# Designing a minibinder against a putative pre-16S rRNA nuclease

The target is a putative pre-16S rRNA nuclease from bacteria.

Target sequence: MGRALAIDYGRKRCGVAVTDPARIIASPLLTVPSGELEAFLREYIPQENVTDVIIGYPVTMNNLPSESVKYIDPFIARFRKIFPEIPLHLADERFTSQMALQTMIEGGVSKSGRRDKGMADRISASIILQSWLTGRENKNRN

Starting binder sequence: MTERERQIARAFNRLLKEFKKTTDPDRKVTILLMMSGLAHLLGYSNEETRDIDFAVVKGKELPLKE

Modelled complex:
């Protein structure tokens, strides 16, 4: 089974997370400038055998796309052209929970530490990826 | 318990050991994130996973099922 890769797509920076080949652990991988994301994926996807990609897709409270979709939609169209055989899954970011992560940080892990500027992006990508893994795990338990 | 569930549990326990050893706050956050994800894969609810996360952070007995 190939790895799954998630993207938290931003205007300037994208957070990237990947799983191991058995899809057990969703781990932060790196932060990449948005203009360099395609080049990264063209190398990483075949090199690491990525077979599913997930991208966070922001919506408004009424399920209408947010204004940031103007930057994400061109990337989605481009990705599907470059990697037509790799499923691209859109994750609804409205329901992506960060409460557990915020609890971990506030409970003492980040008391005195300064976080890397791109760490929040990588953490968000990991949450997106973990949510997708959990949904698939529940489906496989039918 | 399935082999996949055993793999998940082993990964969880390995990460718990690393969490207790590391002093780097960014690494601690990353480890906690991965452990929280493994609890979800084992079928714990959002509320149960939050209780597990708190127990890990506080160094308390983990509220794990059987």
């Amino acid at each position: 089974m190939g790895r799954a890769l998630a993207i938290d797509y931003g205007r300037k920076r994208c957070g990237v997370a990947v799983t191991d080949p058995a899809r057990i652990i969703a781990s932060p991988l790196l932060t990449v400038p948005s203009g360099e994301l395609e080049a990264f994926l063209r190398e990483y996807i075949p090199q690491e055998n990525v077979t599913d990609v997930i991208i966070g897709y922001p919506v408004t409270m009424n399920n209408l796309p947010s204004e940031s979709v103007k930057y994400i939609d061109p990337f989605i169209a481009r990705f599907r052209k470059i990697f037509p055989e790799i499923p691209l899954h859109l994750a609804d970011e409205r329901f992506t929970s960060q409460m557990a992560l915020q609890t971990m940080i506030e409970g003492g892990v980040s008391k005195s530490g300064r976080r890397d500027k791109g760490m929040a992006d990588r953490i968000s990508a990991s949450i997106i990826l973990q949510s997708w893994l959990t949904g698939r795990e529940n489906k496989n338990r039918n | 318990m399935t082999e996949r569930e055993r793999q998940i549990a082993r990964a969880f326990n390995r990460l718990l050991k690393e969490f207790k050893k590391t002093t780097d706050p960014d690494r601690k956050v990353t480890i906690l994130l991965m452990m929280s994800g493994l609890a979800h894969l084992l079928g714990y609810s959002n509320e149960e996973t939050r209780d597990i996360d708190f127990a890990v952070v506080k160094g308390k007995e983990l509220p794990l099922k059987e």

All structures and binding outcomes described here are computed predictions, not measurements.

## 1. K28N

Lys28, in the binder's second helix, has no consistent target contact. Asparagine here is predicted to be harmless, and the starting design remains the baseline. Asn28 grazes target Gly107 and the binder shifts, gaining contacts through Val29 and losing others through Leu32 and Arg50, perhaps an even trade.

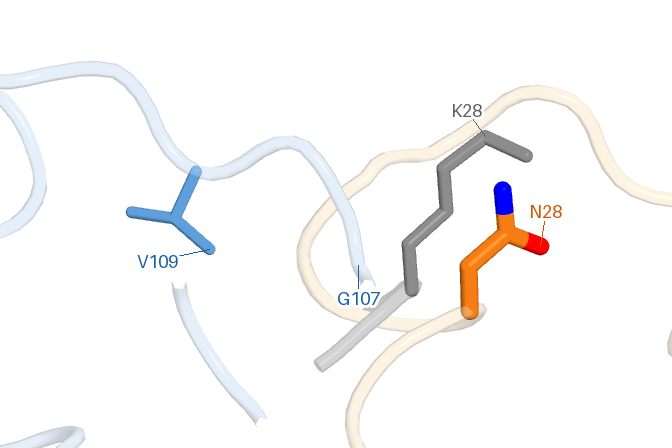
K28N near target Gly107 and Val109, with the old side chain gray, the new one orange and target residues blue. The close-ups each come from a single predicted structure, whose polar contacts are dashed; the discussion ignores those that don't recur across predictions.

## 2. V29R

The neighboring binder residue, Val29, rests against target Met119. With arginine, computed binding goes down sharply. No reliable bound structure emerges, probably because a long, charged side chain suits this nonpolar contact poorly.

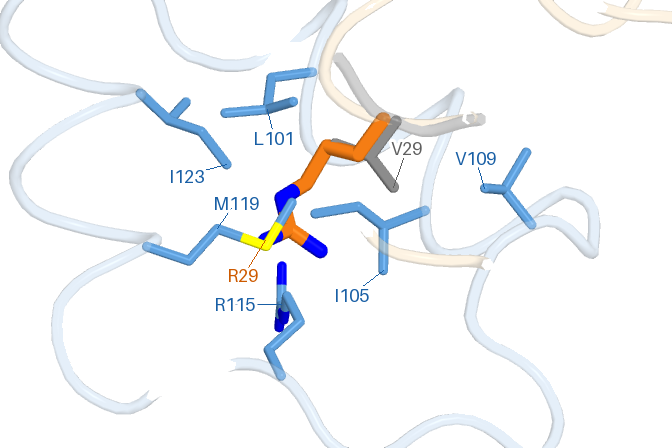
V29R overlaid on the baseline pose, near target Val109, Arg115, Met119 and Ile123.

## 3. L15P/D53V

Binder Leu15, in helix 1, brushes target Ile25, while binder Asp53, in helix 3, brushes target Ala100. The pair of changes is strongly disfavored by the calculation. The binder's placement becomes uncertain. Proline may break the first helix, but neither change is tested alone.

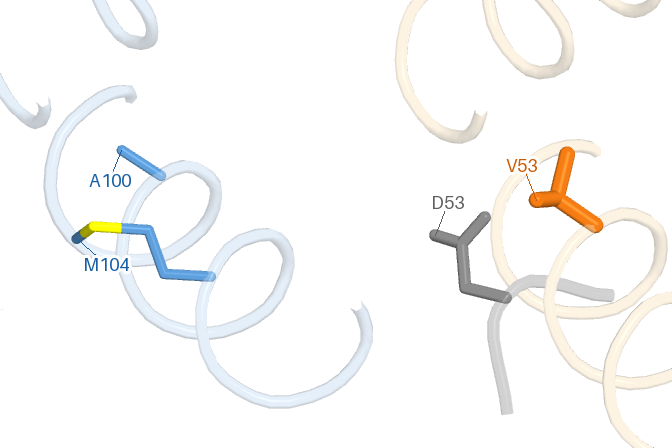
D53V beside target Ala100 and Met104.

## 4. R4H

Arg4, in binder helix 1, hydrogen-bonds to the backbone of target Ala22 and Arg23 and lies against target Glu137, forming a salt bridge. Histidine is expected to hurt. Its contacts cannot be assigned, but a shorter, mostly neutral side chain is unlikely to reproduce that network.

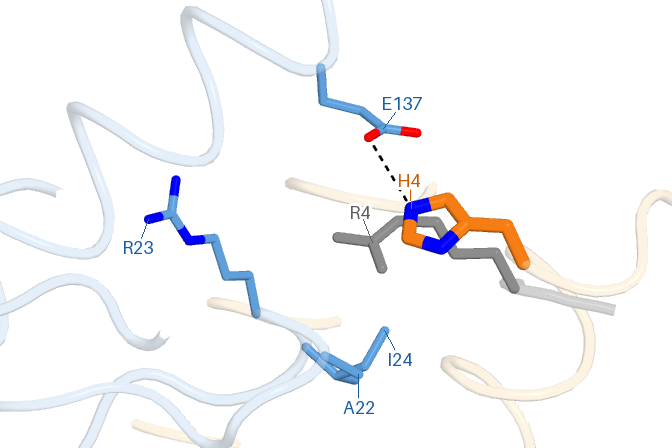
R4H with target Ala22, Arg23, Ile24 and Glu137.

## 5. V29A/L32E

In binder helix 2, Val29 and Leu32 meet target Met119 and Met104, respectively. This candidate is predicted to be very harmful and has no dependable pose. Shrinking one nonpolar side chain and charging the other could both contribute.

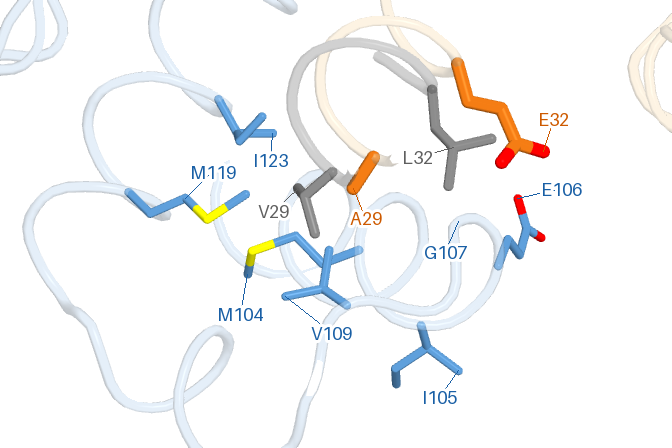
V29A/L32E near target Met104, Gly107, Met119 and Ile123.

## 6. L41K

Leu41, late in binder helix 2, nestles among target Ile24, Leu133 and Glu137 and makes a backbone hydrogen bond to target Arg141. Computed binding goes down with lysine. The complex is poorly defined, plausibly because a charge is costly in this partly hydrophobic site.

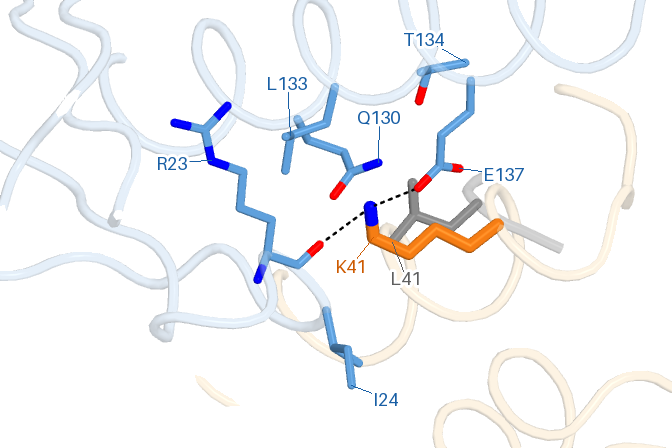
L41K among target Ile24, Leu133 and Glu137.

## 7. G37D

Gly37, in binder helix 2, hydrogen-bonds through its backbone to target Gln130. Aspartate is expected to hurt greatly. No clear binding arrangement remains, suggesting that this close approach cannot accommodate the added bulk or charge.

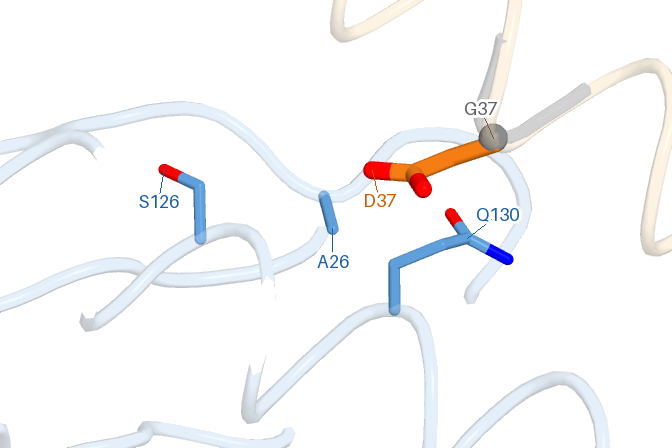
G37D overlaid on the baseline pose, near target Ala26, Ser126 and Gln130.

## 8. G37L

This candidate puts leucine in place of the same binder glycine, next to target Gln130. It is heavily disfavored by the calculation, again without a trustworthy pose. Since charged and nonpolar replacements fare alike, lack of room is the likelier explanation.

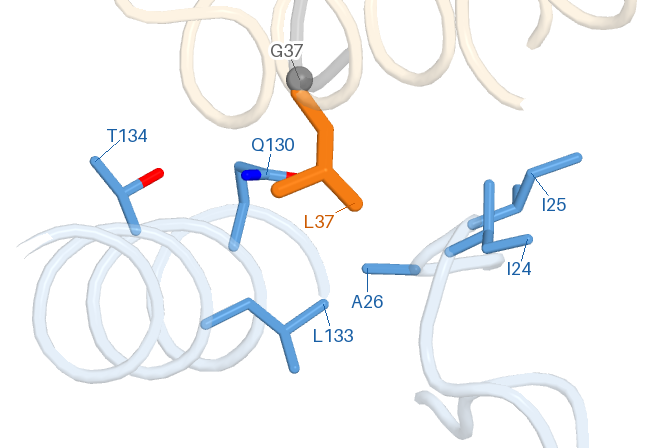
G37L overlaid on the baseline pose, near target Ile24, Gln130 and Leu133.

## 9. L32W

Binder Leu32, which leans on target Met104, becomes tryptophan. The change is predicted to be harmful. The new contacts are uncertain, but the large, rigid ring may not fit where leucine does.

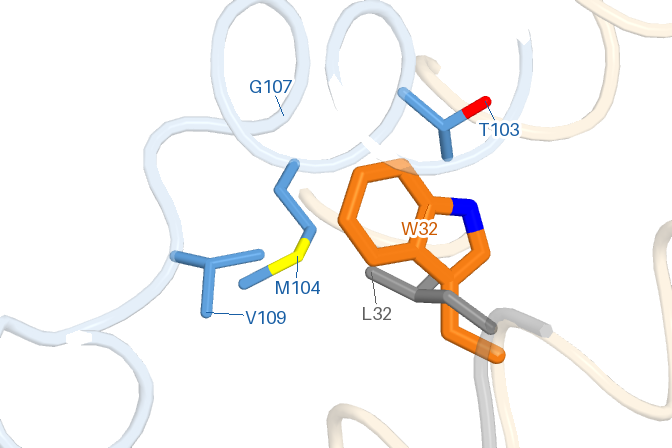
L32W near target Thr103, Met104, Gly107 and Val109.

## 10. R4N

Asparagine replaces binder Arg4, the link to target Ala22, Arg23 and Glu137. Computed binding goes down steeply, and the binder has no settled position. Together with histidine, this suggests that hydrogen-bonding ability is insufficient without arginine's reach and charge.

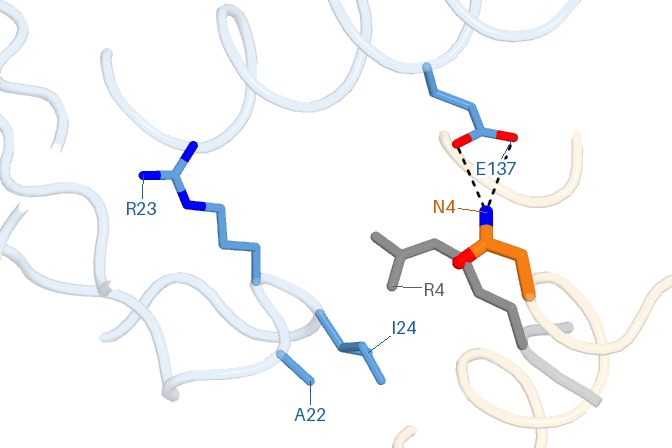
R4N with target Ala22, Arg23, Ile24 and Glu137.

## 11. D26Y

Asp26, early in binder helix 2, lies against target Met119. Tyrosine is expected to make little difference and is not kept. Tyr26 retains that contact, while gains at binder Val29 may offset losses at binder Leu32 and Arg50.

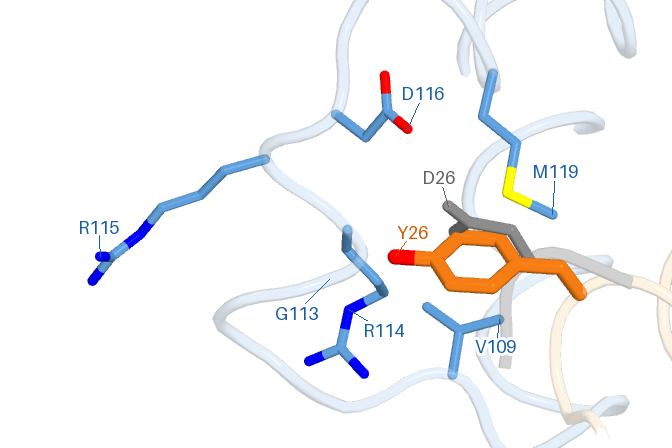
D26Y near target Arg115, Asp116 and Met119.

## 12. L33V

Leu33, midway along binder helix 2, touches target Ile123 and Ser126. Valine is favored by the calculation, and this candidate becomes the baseline. Val33 keeps only the Ile123 contact, while binder Met34 gains one with target Pro28. The shorter side chain may let the helix sit more snugly.

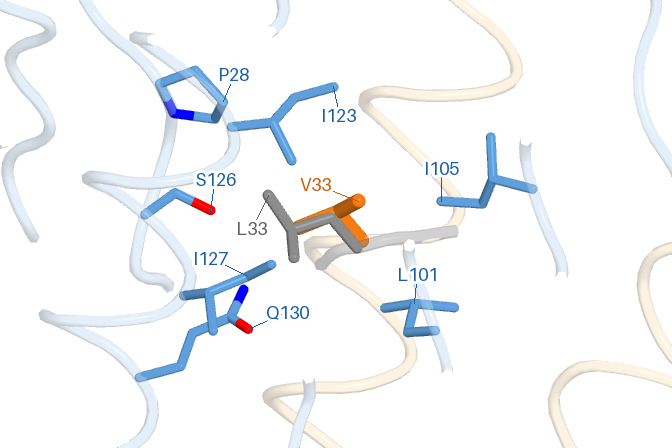
L33V near target Pro28, Ile123, Ser126 and Gln130.

## 13. G43P

Gly43, in the loop after binder helix 2, lightly contacts target Arg141. Proline is predicted to be very harmful, leaving the bound structure in doubt. Its ring probably forbids a backbone turn that glycine allows.

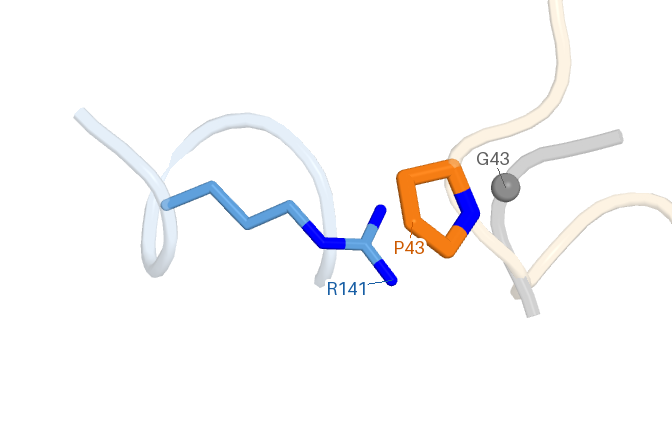
G43P beside target Arg141.

## 14. T30Y/D53I

Thr30, in binder helix 2, meets target Pro28, and binder Asp53 now rests on target Met104. Computed binding goes up, and both changes join the baseline. Tyr30 keeps the Pro28 contact, reaches target Met119 and Ile123, and hydrogen-bonds to target Arg122. Ile53 has no persistent target contact. Tyrosine's broad ring and hydroxyl offer a plausible explanation, but no candidate separates the two changes.

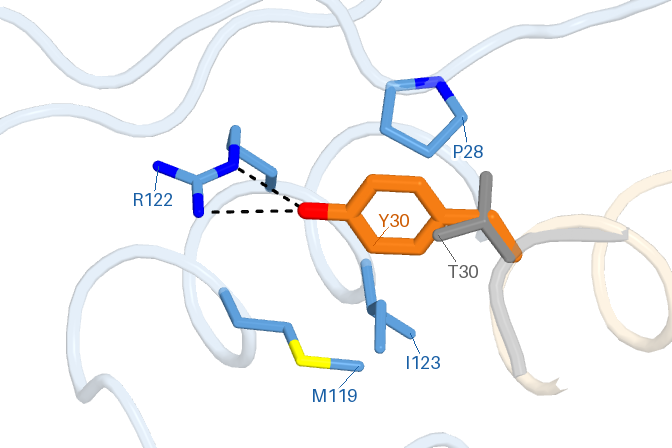
T30Y among target Pro28, Met119, Arg122 and Ile123.

## 15. L38A

Leu38, in binder helix 2, covers target Ile24 and Ile25. Alanine leaves computed binding about level, so the baseline keeps leucine. Ala38 only skims Ile25, but binder Ile8 now presses against Ile24, which may compensate.

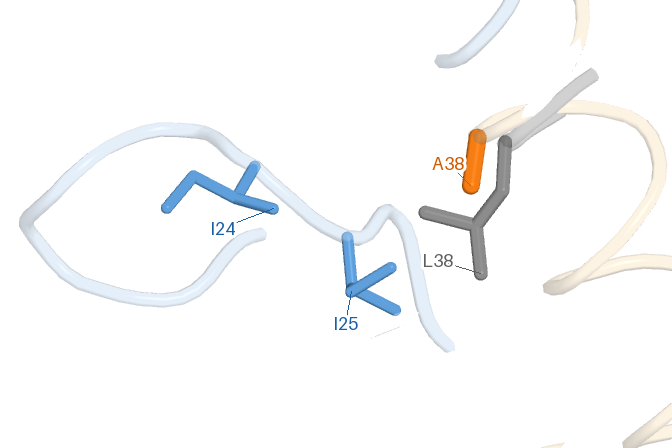
L38A beside target Ile24 and Ile25.

## 16. D26H/R50D

Binder Asp26 touches target Met119, and Arg50, in binder helix 3, now lies against target Glu106 in a salt bridge. Together the changes are expected to hurt badly, and no credible pose results. Aspartate could turn attraction to Glu106 into repulsion, although histidine may share the blame.

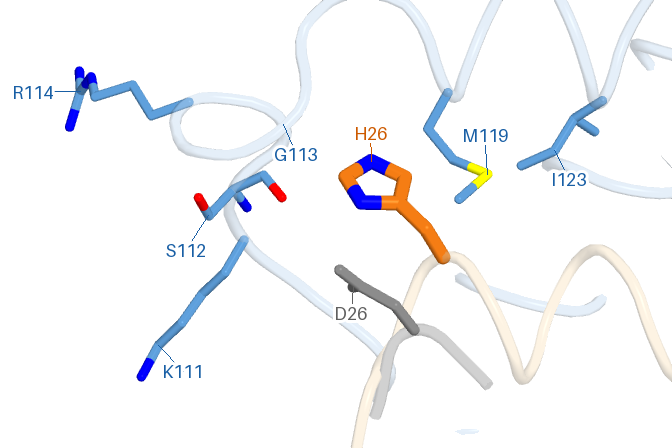
D26H near target Lys111, Arg114 and Met119.

## 17. I8D

Ile8, in binder helix 1, makes only glancing contact with target Ile24 in the baseline. Aspartate is strongly disfavored by the calculation, and the binder cannot be placed reliably. Losing so light a contact hardly explains this; a charge may disturb the nonpolar patch or the binder's own packing.

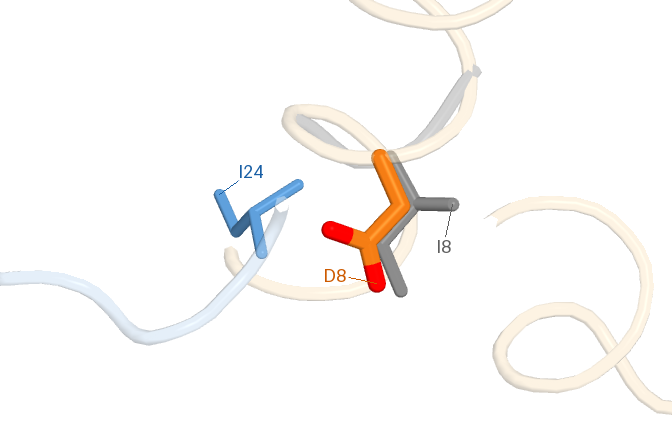
I8D overlaid on the baseline pose, beside target Ile24.

## 18. L42R

Leu42, at the end of binder helix 2, just reaches target Arg141. Arginine is predicted to be helpful and is carried into the baseline. Arg42 makes a backbone hydrogen bond to Arg141. Because that bond does not require arginine, the benefit may be indirect, perhaps from repositioning the helix end.

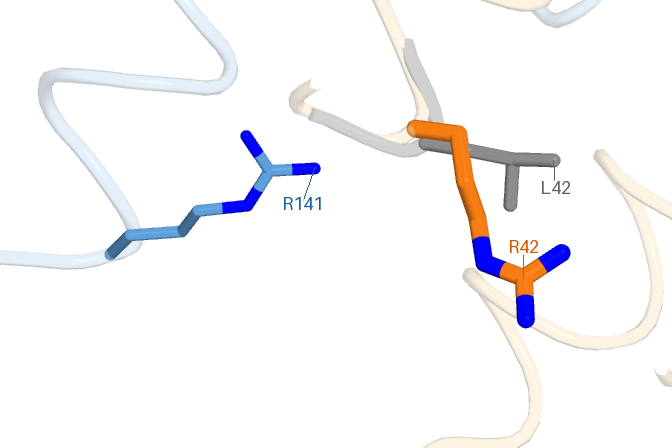
L42R beside target Arg141.

## 19. L38M

Methionine replaces binder Leu38, which spans target Ile24 and Ile25. Computed binding goes far down, so the baseline stands. Met38 retains only the Ile25 contact. Alanine also loses Ile24, in an earlier baseline and without penalty, so that loss alone cannot explain the result. One possible difference is that binder Ile8 does not fill in here.

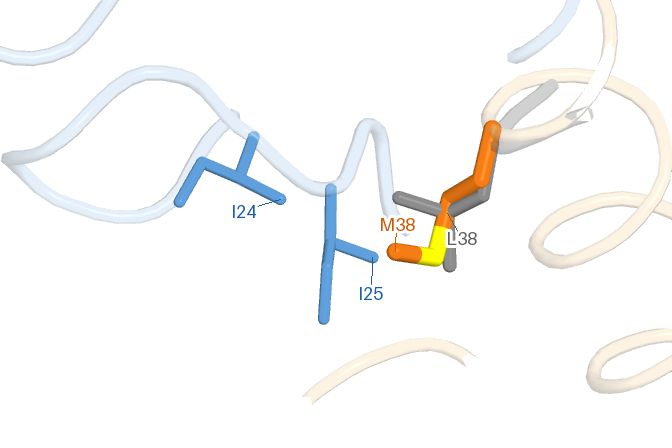
L38M beside target Ile24 and Ile25.

## What the predictions favor

The best design carries T30Y/L33V/L42R/D53I. It has a confidently modelled interface and is strongly favored over the start by the calculation.

Final binder sequence: MTERERQIARAFNRLLKEFKKTTDPDRKVYILVMMSGLAHLRGYSNEETRDIIFAVVKGKELPLKE

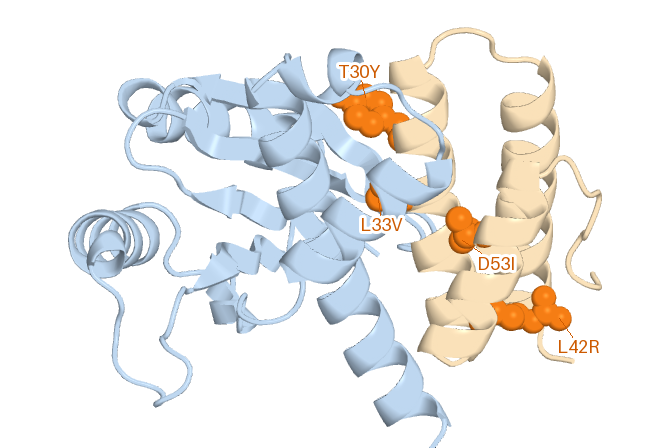
The final complex, with the target pale blue, the binder pale orange and side chains that differ from the start as orange spheres.

The predictions favor a binder whose second helix presents a mostly nonpolar face with carefully matched sizes. Binder Val29 meets target Met104, Val109 and Met119. At binder position 33, compact valine is preferred to leucine, touching target Thr103 and Ile123 and making a backbone hydrogen bond to target Gln130. Binder Tyr30, favored in combination with Ile53, supplies both an aromatic surface and a hydrogen bond to target Arg122. Binder position 37 does best as glycine.

Target Ile24 and Ile25 form another hydrophobic patch, covered by binder Gln7, Ala11, Met34, Leu38 and Leu41. Leucine is preferred to lysine at position 41, and position 38 accepts leucine or alanine but apparently not methionine. Beside this patch, binder position 4 calls for arginine's length and charge to reach both the target backbone and target Glu137. Arginine is also favored at binder position 42, near target Arg141.

The calculations argue against charges at the binder's nonpolar positions 8, 29 and 41, extra bulk at 32 or 37, and proline in the loop at 43. Less certainly, because they appear only in pairs, proline at 15 and acidic residues at 32 or 50 are also best avoided.